The starting design is an antibody Fv, with heavy (HC) and light (LC) variable domains, modelled against the bacterial protein MrfJ.

Target sequence: METEYIYFCVGTRIKEKRKYLGLSIVRLAEDMGITQQQFNRYERGTSRISIHYLMYLAEMFHVPVDYFFDQE

Starting design: VH: EVQLVQSGAEVKKPGSSVKVSCKASGGTISNYVISWVRQAPGQGLEWMGGILPILGLINYAQKFQGRVTITADESTSTAYMELSSLRSEDTAVYYCARDGEYTLSLDSWGQGTLVTVSS VL: NFMLTQPHSVSESPGKTVTISCTRSSGDIGIPFVYWYQQRPGSAPTTVIYRNNERPSGVPDRFSGSIDSSSNSASLTISGLKTEDEADYYCQSSDLPKNQEVFGGGTKLTVL

The two are predicted to dock like this:
């Protein structure tokens, strides 16, 4: 339960930052070697994102990994 | 500034296990990826695995799958790496490292723990 | 996984320029980003280049990183070589679909 909520929060932060930066789901999914549908699942928190995908997104967004968990 | 302090050097017999600790001071481990990297004498760096404690996510290098166990205790800000079924070729310095604040590079490294496996 | 191949050793005189290559066996170099680490004898590695070509604070501007898509390689270039640059240098990148980190074999830089 707490874990599922955390993935929902992570996905929300991914979507918010991606939109803020004007980055394309198509381009990011291609770089990650996944489908756009899988990327959408990460943003909705309905699929559990792996460490390395999360690290890649942190780098693309120029934020630390803790950004995705930051309440402040 | 986070500092990673590792447990002391160990001498082990083949077939035994070793558990190396990595304590963070001046920072937390919960929201960061803690990675384990080893280096045999005269050899290069070899990634062993990593943990992201807040999600309970653990990832192991394929080479070490089945022999390595990586854990974390968030209450003590300490990560652990245990390597079982030790062989002489496991003699190496074992490092822990944490990702940087604005980069995924391994910016904070522990001092290293020498593990010597000899009969 | 892909491999990152580096020359085993390079040497050059103080004041000169050296380039250390890092060639990726499959997939495109630089996506995800390439990192470079310096390791002096007896010490833990430190980052000298991140995100392909960026320098952390405190790293001299004589260190630079670049990507060459045609050869599928990254390069670390050190100009104005100093004896203190004598170290091992490692490139690193991730295999995202396999969830693995990959280091190059390392390059020993000797400053003569």
């Amino acid at each position: 339960m707490e874990t599922e909520y955390i993935y929902f929060c992570v996905g929300t932060r991914i979507k918010e930052k991606r939109k803020y930066l004007g980055l394309s789901i198509v381009r990011l999914a291609e770089d990650m070697g996944i489908t756009q549908q899988q990327f959408n699942r990460y943003e909705r928190g309905t699929s559990r994102i792996s460490i390395h995908y999360l690290m890649y997104l942190a780098e693309m967004f120029h934020v630390p990994v803790d950004y995705f968990f930051d309440q402040e | 500034e986070v500092q990673l302090v590792q447990s002391g050097a160990e001498v082990k017999k083949p077939g035994s296990s070793v558990k190396v600790s990595c304590k963070a001071s001046g920072g937390t481990i919960s929201n960061y990826v803690i990675s384990w990297v080893r280096q045999a004498p005269g050899q290069g760096l070899e990634w062993m695995g990593g943990i992201l404690p807040i999600l309970g996510l653990i990832n192991y290098a394929q080479k070490f799958q089945g022999r390595v166990t990586i854990t974390a205790d968030e209450s003590t800000s300490t990560a652990y790496m245990e390597l079982s079924s030790l062989r002489s070729e496991d003699t190496a310095v074992y490092y822990c490292a944490r990702d940087g604040e604005y980069t995924l590079s391994l910016d904070s490294w522990g001092q290293g723990t020498l593990v010597t496996v000899s009969s | 996984n892909f491999m990152l191949t580096q020359p085993h050793s390079v040497s050059e005189s103080p004041g000169k320029t050296v380039t250390i290559s890092c060639t990726r066996s499959s997939g495109d170099i630089g996506i995800p980003f390439v990192y470079w680490y310096q390791q002096r004898p007896g010490s833990a590695p430190t980052t000298v280049i991140y995100r392909n070509n960026e320098r952390p604070s405190g790293v001299p501007d004589r260190f630079s990183g670049s990507i060459d898509s045609s050869s599928n390689s990254a390069s670390l270039t050190i100009s104005g070589l100093k004896t203190e640059d004598e170290a091992d240098y490692y490139c690193q990148s991730s295999d995202l679909p396999k969830n693995q980190e990959v280091f190059g074999g390392g390059t020993k830089l000797t400053v003569l």

Numbering is sequential along each chain. Binder residues carry HC or LC, and all others belong to the target. Every structure and outcome here is a computed prediction, with no experiment behind it.

The Fv sits on a mostly helical surface. HC Val33 and the CDR-H2 loop cover a hydrophobic patch formed by target Ile6, Tyr7, Ile51, Met55 and Phe69, while HC Tyr32 hydrogen bonds to Asp66. LC Leu96 rests against His52, Tyr53 and Tyr56, and LC Tyr35 and LC Arg51 make hydrogen bonds around Glu59 and His62. This is the first baseline.

## Design 1: Three loops

The complex with HC leucine 52 to phenylalanine, HC threonine 103 to isoleucine, LC asparagine 99 to methionine and LC glutamate 101 to leucine is likely far looser than the baseline. Originally, HC Leu52 lies against target Ile51 and Phe69, and LC Asn99 against His52. The variant cannot be placed reliably, so the cause stays open.

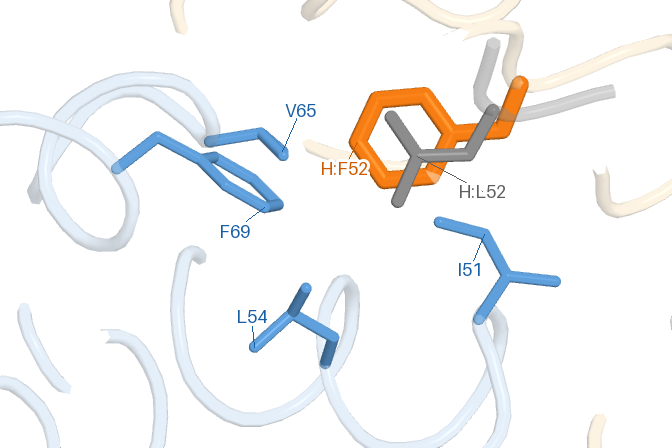
HC leucine 52 to phenylalanine, with the old side chain gray, the new one orange, and target Ile51, Leu54, Val65 and Phe69 blue. Only one of the repeated predictions is pictured each time, with dashes for its possible hydrogen bonds; the text counts only contacts that most of the models share.

## Design 2: HC 32

The predicted outcome of HC tyrosine 32 to aspartate is a large loss of binding. The tyrosine touches and hydrogen bonds to target Asp66. Aspartate yields no dependable pose, plausibly because the two negative charges repel.

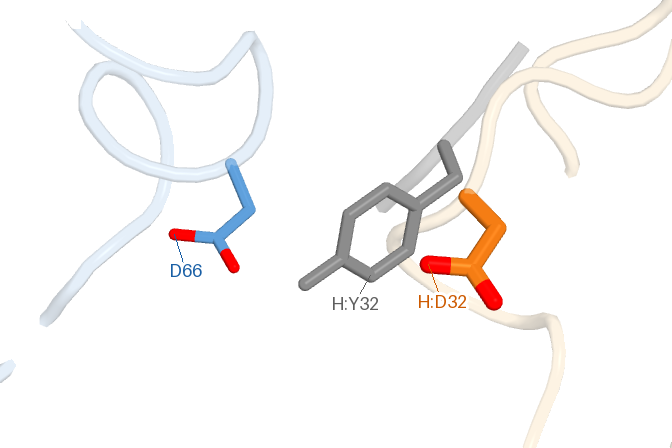
HC tyrosine 32 to aspartate, overlaid on the baseline pose beside target Asp66.

## Design 3: Replacements in both chains

With HC leucine 55 to tryptophan, HC glycine 100 to tryptophan, HC threonine 103 to asparagine and LC arginine 51 to tyrosine, affinity is expected to fall sharply. HC Trp100 gains a hydrogen bond to target Glu59, but LC Tyr51 lacks arginine's bonds to His62 and the Glu59 backbone. HC Trp55 also loses Tyr7. Either loss could contribute.

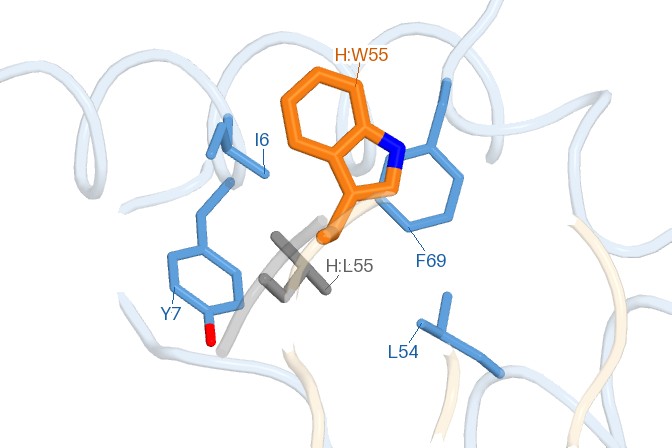
HC leucine 55 to tryptophan near target Ile6, Tyr7 and Phe69.

## Design 4: LC 99

Next comes LC asparagine 99 to glutamine, predicted to bind more strongly than the baseline. Asparagine only rests against target His52. Glutamine keeps that contact and hydrogen bonds to Ser50 and the His52 backbone, probably because its extra methylene brings the amide within reach. This becomes the baseline.

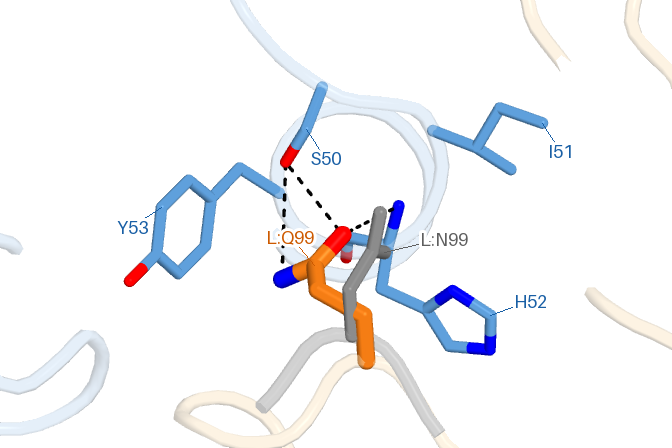
LC asparagine 99 to glutamine beside target Ser50 and His52.

## Design 5: Histidine at LC 100

For LC glutamine 100 to histidine, the computed verdict is neutral for binding. Both side chains merely graze target His52. The neighboring LC Gln99 gains a backbone hydrogen bond to His52 without evident benefit, and the baseline stays.

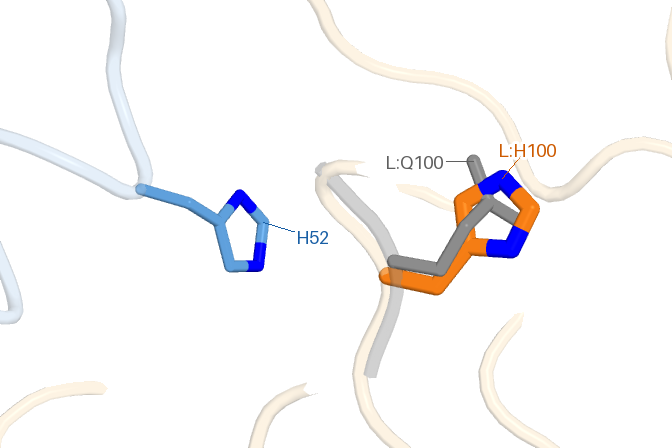
LC glutamine 100 to histidine near target His52.

## Design 6: LC 35

Once LC tyrosine 35 is changed to alanine, predicted affinity is about the same. The hydrogen bond to target Glu59 disappears. LC Arg51 may compensate, trading its His62 hydrogen bond for one to the Met60 backbone and settling against Glu59. The baseline keeps tyrosine.

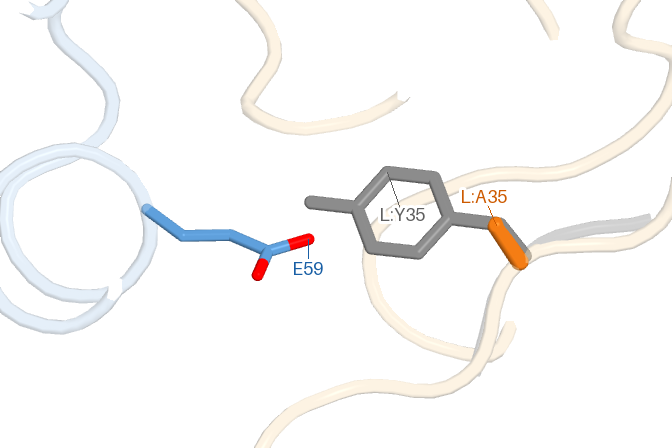
LC tyrosine 35 to alanine beside target Glu59.

## Design 7: Four loops

A binder bearing HC tyrosine 32 to arginine, HC leucine 57 to tyrosine, HC glycine 100 to valine and LC leucine 96 to glutamine is predicted to form a much looser complex. HC Arg32 makes a salt bridge with target Asp66, and HC Tyr57 keeps leucine's partners. LC Gln96, however, loses His52 and puts a polar amide against Tyr53 and Tyr56, a possible mismatch.

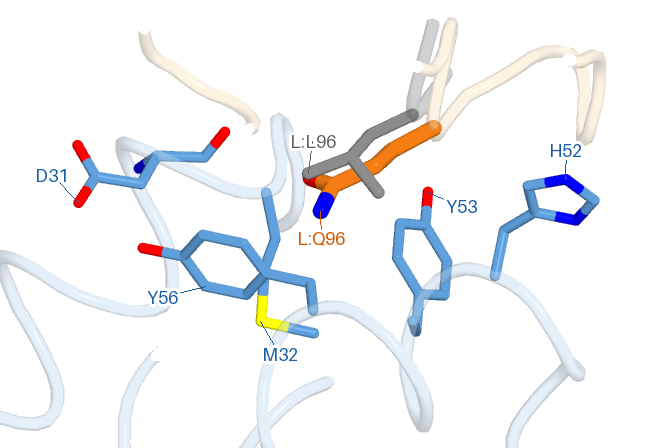
LC leucine 96 to glutamine among target His52, Tyr53 and Tyr56.

## Design 8: Larger and smaller side chains

The modelled outcome of HC asparagine 31 to tyrosine, HC leucine 55 to tyrosine, HC serine 105 to glycine and LC leucine 96 to valine is a loss of binding. HC Tyr55 newly reaches target Arg48 and Ile49, while LC Val96 swaps His52 for Met32. Hydrogen bonds to Asp66, His62 and the Glu59 backbone vanish, which may outweigh the added packing.

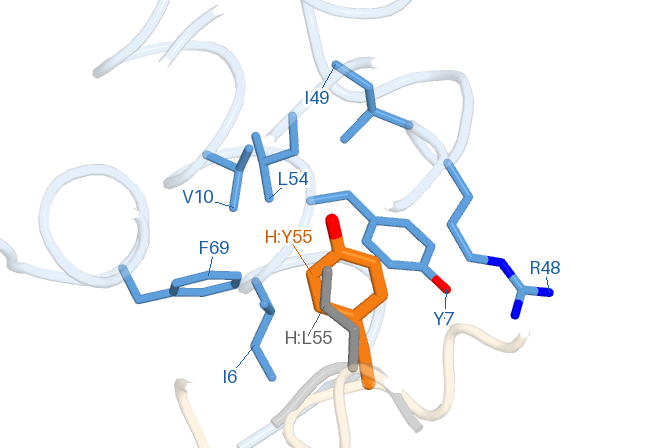
HC leucine 55 to tyrosine with target Ile6, Tyr7, Arg48, Ile49 and Phe69.

## Design 9: Isoleucines and aromatics

Given HC valine 33 to isoleucine, HC leucine 57 to isoleucine, LC leucine 96 to phenylalanine and LC glutamine 100 to tyrosine, affinity is expected to drop steeply. In the baseline, both HC positions touch target Ile51, and LC Leu96 meets the aromatic patch around Tyr53. Crowding is conceivable, but there is no trustworthy pose to check.

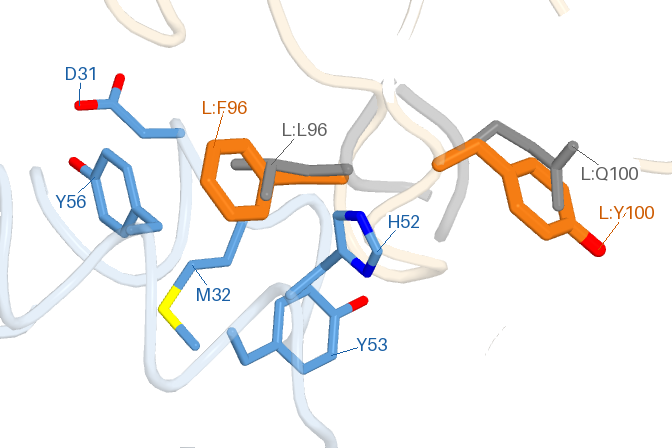
LC leucine 96 to phenylalanine and LC glutamine 100 to tyrosine, overlaid on the baseline pose near target His52, Tyr53 and Tyr56.

## Design 10: HC 57

With HC leucine 57 to threonine, the Fv is predicted to bind about as strongly as the baseline. The smaller side chain keeps target Ile51 and gives up Ser50, suggesting the latter contact is dispensable. Leucine stays.

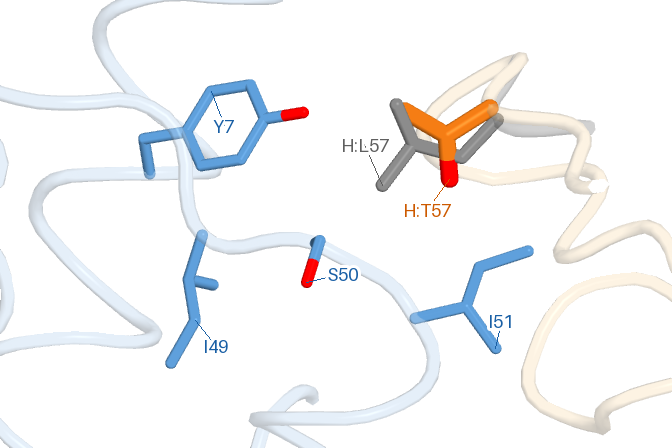
HC leucine 57 to threonine beside target Ser50 and Ile51.

## Design 11: CDR-H2 and CDR-H3

For HC leucine 55 to isoleucine, HC glutamate 101 to proline and HC tyrosine 102 to aspartate, the computed verdict is stabilizing for binding. The contacts do not explain it. HC Ile55 retains target Ile6, Tyr7 and Phe69, HC Pro101 only brushes Val63 and Pro64, HC Asp102 has no lasting partner, and some contacts elsewhere fade. Proline might stiffen the loop helpfully. All three replacements enter the baseline.

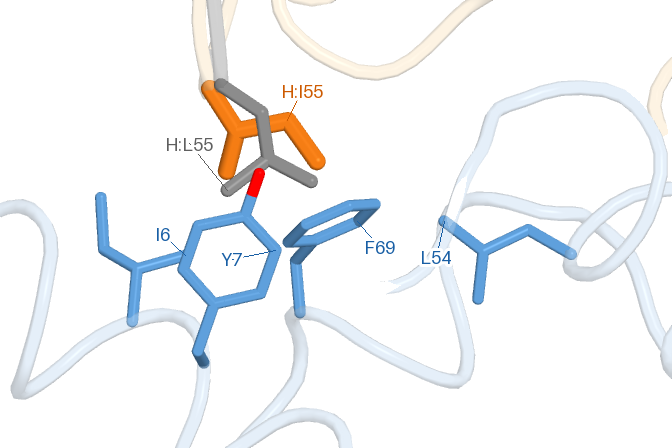
HC leucine 55 to isoleucine against target Ile6, Tyr7 and Phe69.

## Design 12: CDR-L3

Once LC leucine 96 to valine, LC glutamine 99 to methionine and LC glutamine 100 to tyrosine are in the sequence, predicted affinity is far lower. No reliable pose emerges. Methionine cannot reproduce glutamine's hydrogen bonds to target Ser50 and His52, and valine has less reach than leucine, so both are suspects.

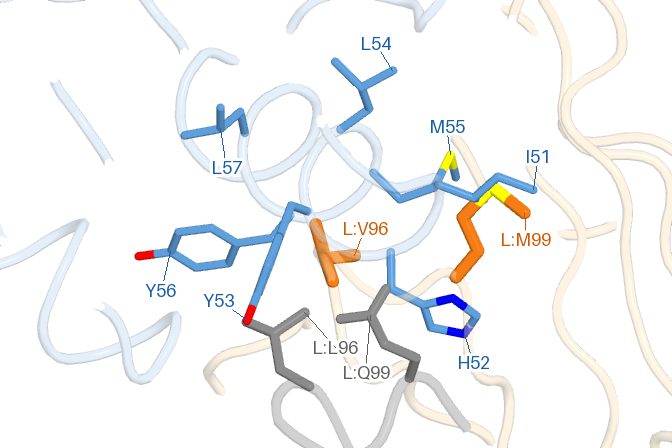
LC leucine 96 to valine and LC glutamine 99 to methionine, overlaid on the baseline pose near target His52, Tyr53 and Tyr56.

## Design 13: Glutamate at LC 100

The complex with LC glutamine 100 to glutamate is likely no different from the baseline. Like histidine earlier, glutamate only skims target His52, so this position appears peripheral. The replacement is not kept.

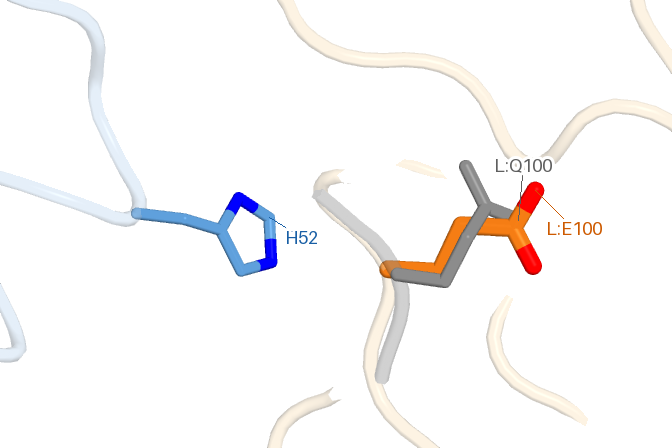
LC glutamine 100 to glutamate near target His52.

## Design 14: LC 96

The outcome of LC leucine 96 to isoleucine is a predicted loss of binding. Both isomers touch target Met32, His52, Tyr53 and Tyr56, so the partners alone give no explanation. Isoleucine branches closer to the backbone and may fit these rings less comfortably.

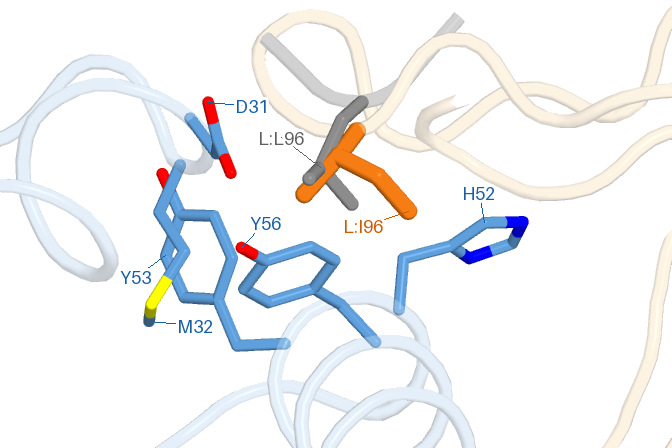
LC leucine 96 to isoleucine among target Met32, His52, Tyr53 and Tyr56.

## Design 15: HC 31

With HC asparagine 31 to tyrosine, affinity is expected to stay put. The ring keeps touching target Asp66 but exchanges a hydrogen bond there for contact with Phe69, apparently an even trade. Asparagine remains.

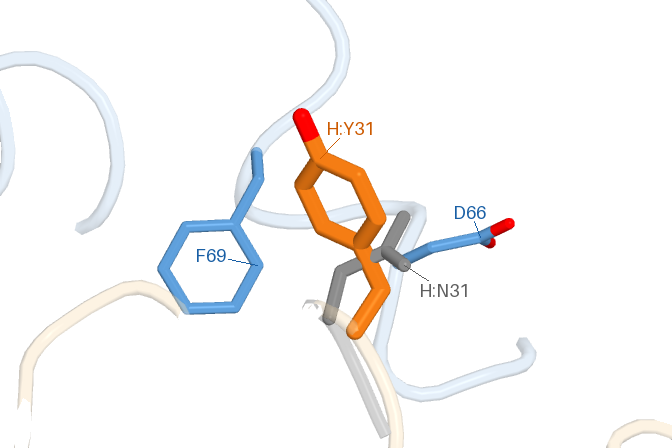
HC asparagine 31 to tyrosine beside target Asp66 and Phe69.

## Design 16: Two replacements per chain

This design combines HC tyrosine 32 to histidine, HC serine 105 to asparagine, LC asparagine 53 to threonine and LC serine 94 to tyrosine. It is predicted to bind more strongly and becomes the baseline.

Where LC Ser94 hardly reaches target His52, tyrosine lies against His52 and Glu59 and hydrogen bonds to Glu59 and the Tyr56 backbone. A ring tipped with a hydroxyl can supply both packing and polar bonding. HC His32 restores an Asp66 contact that had lapsed, HC Asn105 meets Met55 as HC Leu104 leaves it, and LC Thr53 stays off the target. LC Tyr94 looks influential, but no design isolates it.

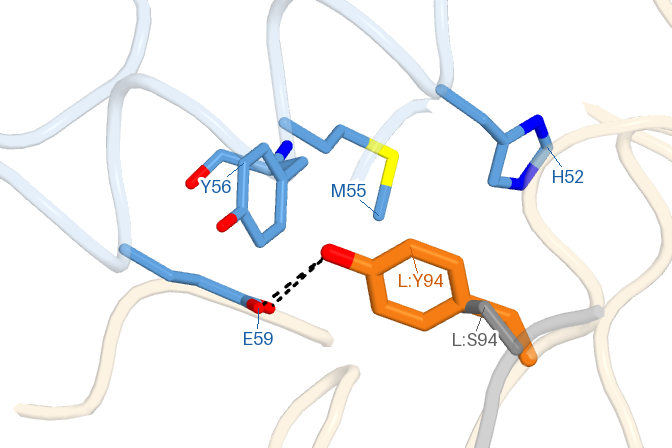
LC serine 94 to tyrosine with target His52, Met55, Tyr56 and Glu59.

## Design 17: CDR-H1 and CDR-H2

For HC histidine 32 to asparagine, HC isoleucine 51 to tryptophan and HC isoleucine 58 to tyrosine, the computed verdict is strongly destabilizing for binding. HC Asn32 scarcely reaches target Asp66, and neither aromatic improves on the isoleucines' faint contact with target Ile51. Their bulk may instead distort CDR-H2.

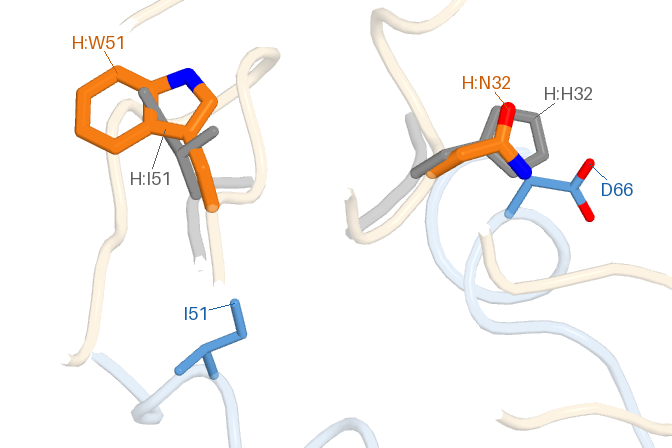
HC histidine 32 to asparagine and HC isoleucine 51 to tryptophan, with target Ile51 and Asp66.

## What MrfJ wants from a binder

Design 16 is the best overall, with a confidently modelled interface and predicted binding far better than at the start. It carries HC His32, HC Ile55, HC Pro101, HC Asp102, HC Asn105, LC Thr53, LC Tyr94 and LC Gln99.

Final design: VH: EVQLVQSGAEVKKPGSSVKVSCKASGGTISNHVISWVRQAPGQGLEWMGGILPIIGLINYAQKFQGRVTITADESTSTAYMELSSLRSEDTAVYYCARDGPDTLNLDSWGQGTLVTVSS VL: NFMLTQPHSVSESPGKTVTISCTRSSGDIGIPFVYWYQQRPGSAPTTVIYRNTERPSGVPDRFSGSIDSSSNSASLTISGLKTEDEADYYCQSYDLPKQQEVFGGGTKLTVL

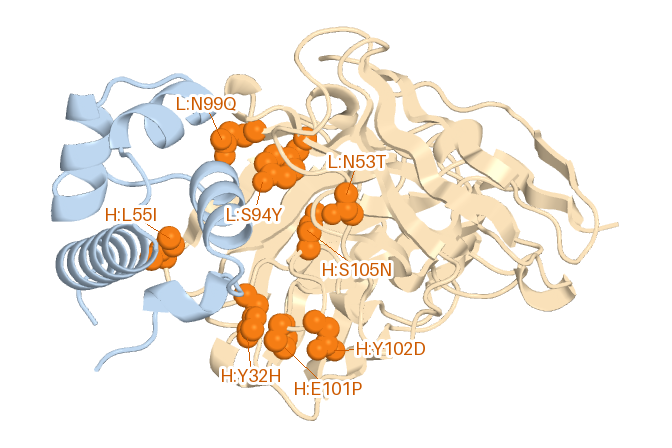
The final complex, with the target pale blue, the binder pale orange and side chains that differ from the start as orange spheres.

Around target His52, the predictions favor glutamine at LC 99 for its hydrogen bonds and leucine at LC 96, where even isoleucine falls short. Tyrosine at LC 94, spanning His52 to Glu59, is favored as part of a group. Over the Ile51 and Phe69 patch, the preferred models keep aliphatic side chains at HC 33, 52, 54 and 55. They also place histidine or tyrosine at HC 32 near Asp66, and arginine at LC 51 near Glu59 and His62.

HC 31, HC 57, LC 35 and LC 100 tolerate the single replacements tried. The predictions argue against aspartate at HC 32 and against replacing LC Leu96. They also caution against new aromatics in CDR-H2, though those appear only alongside other changes.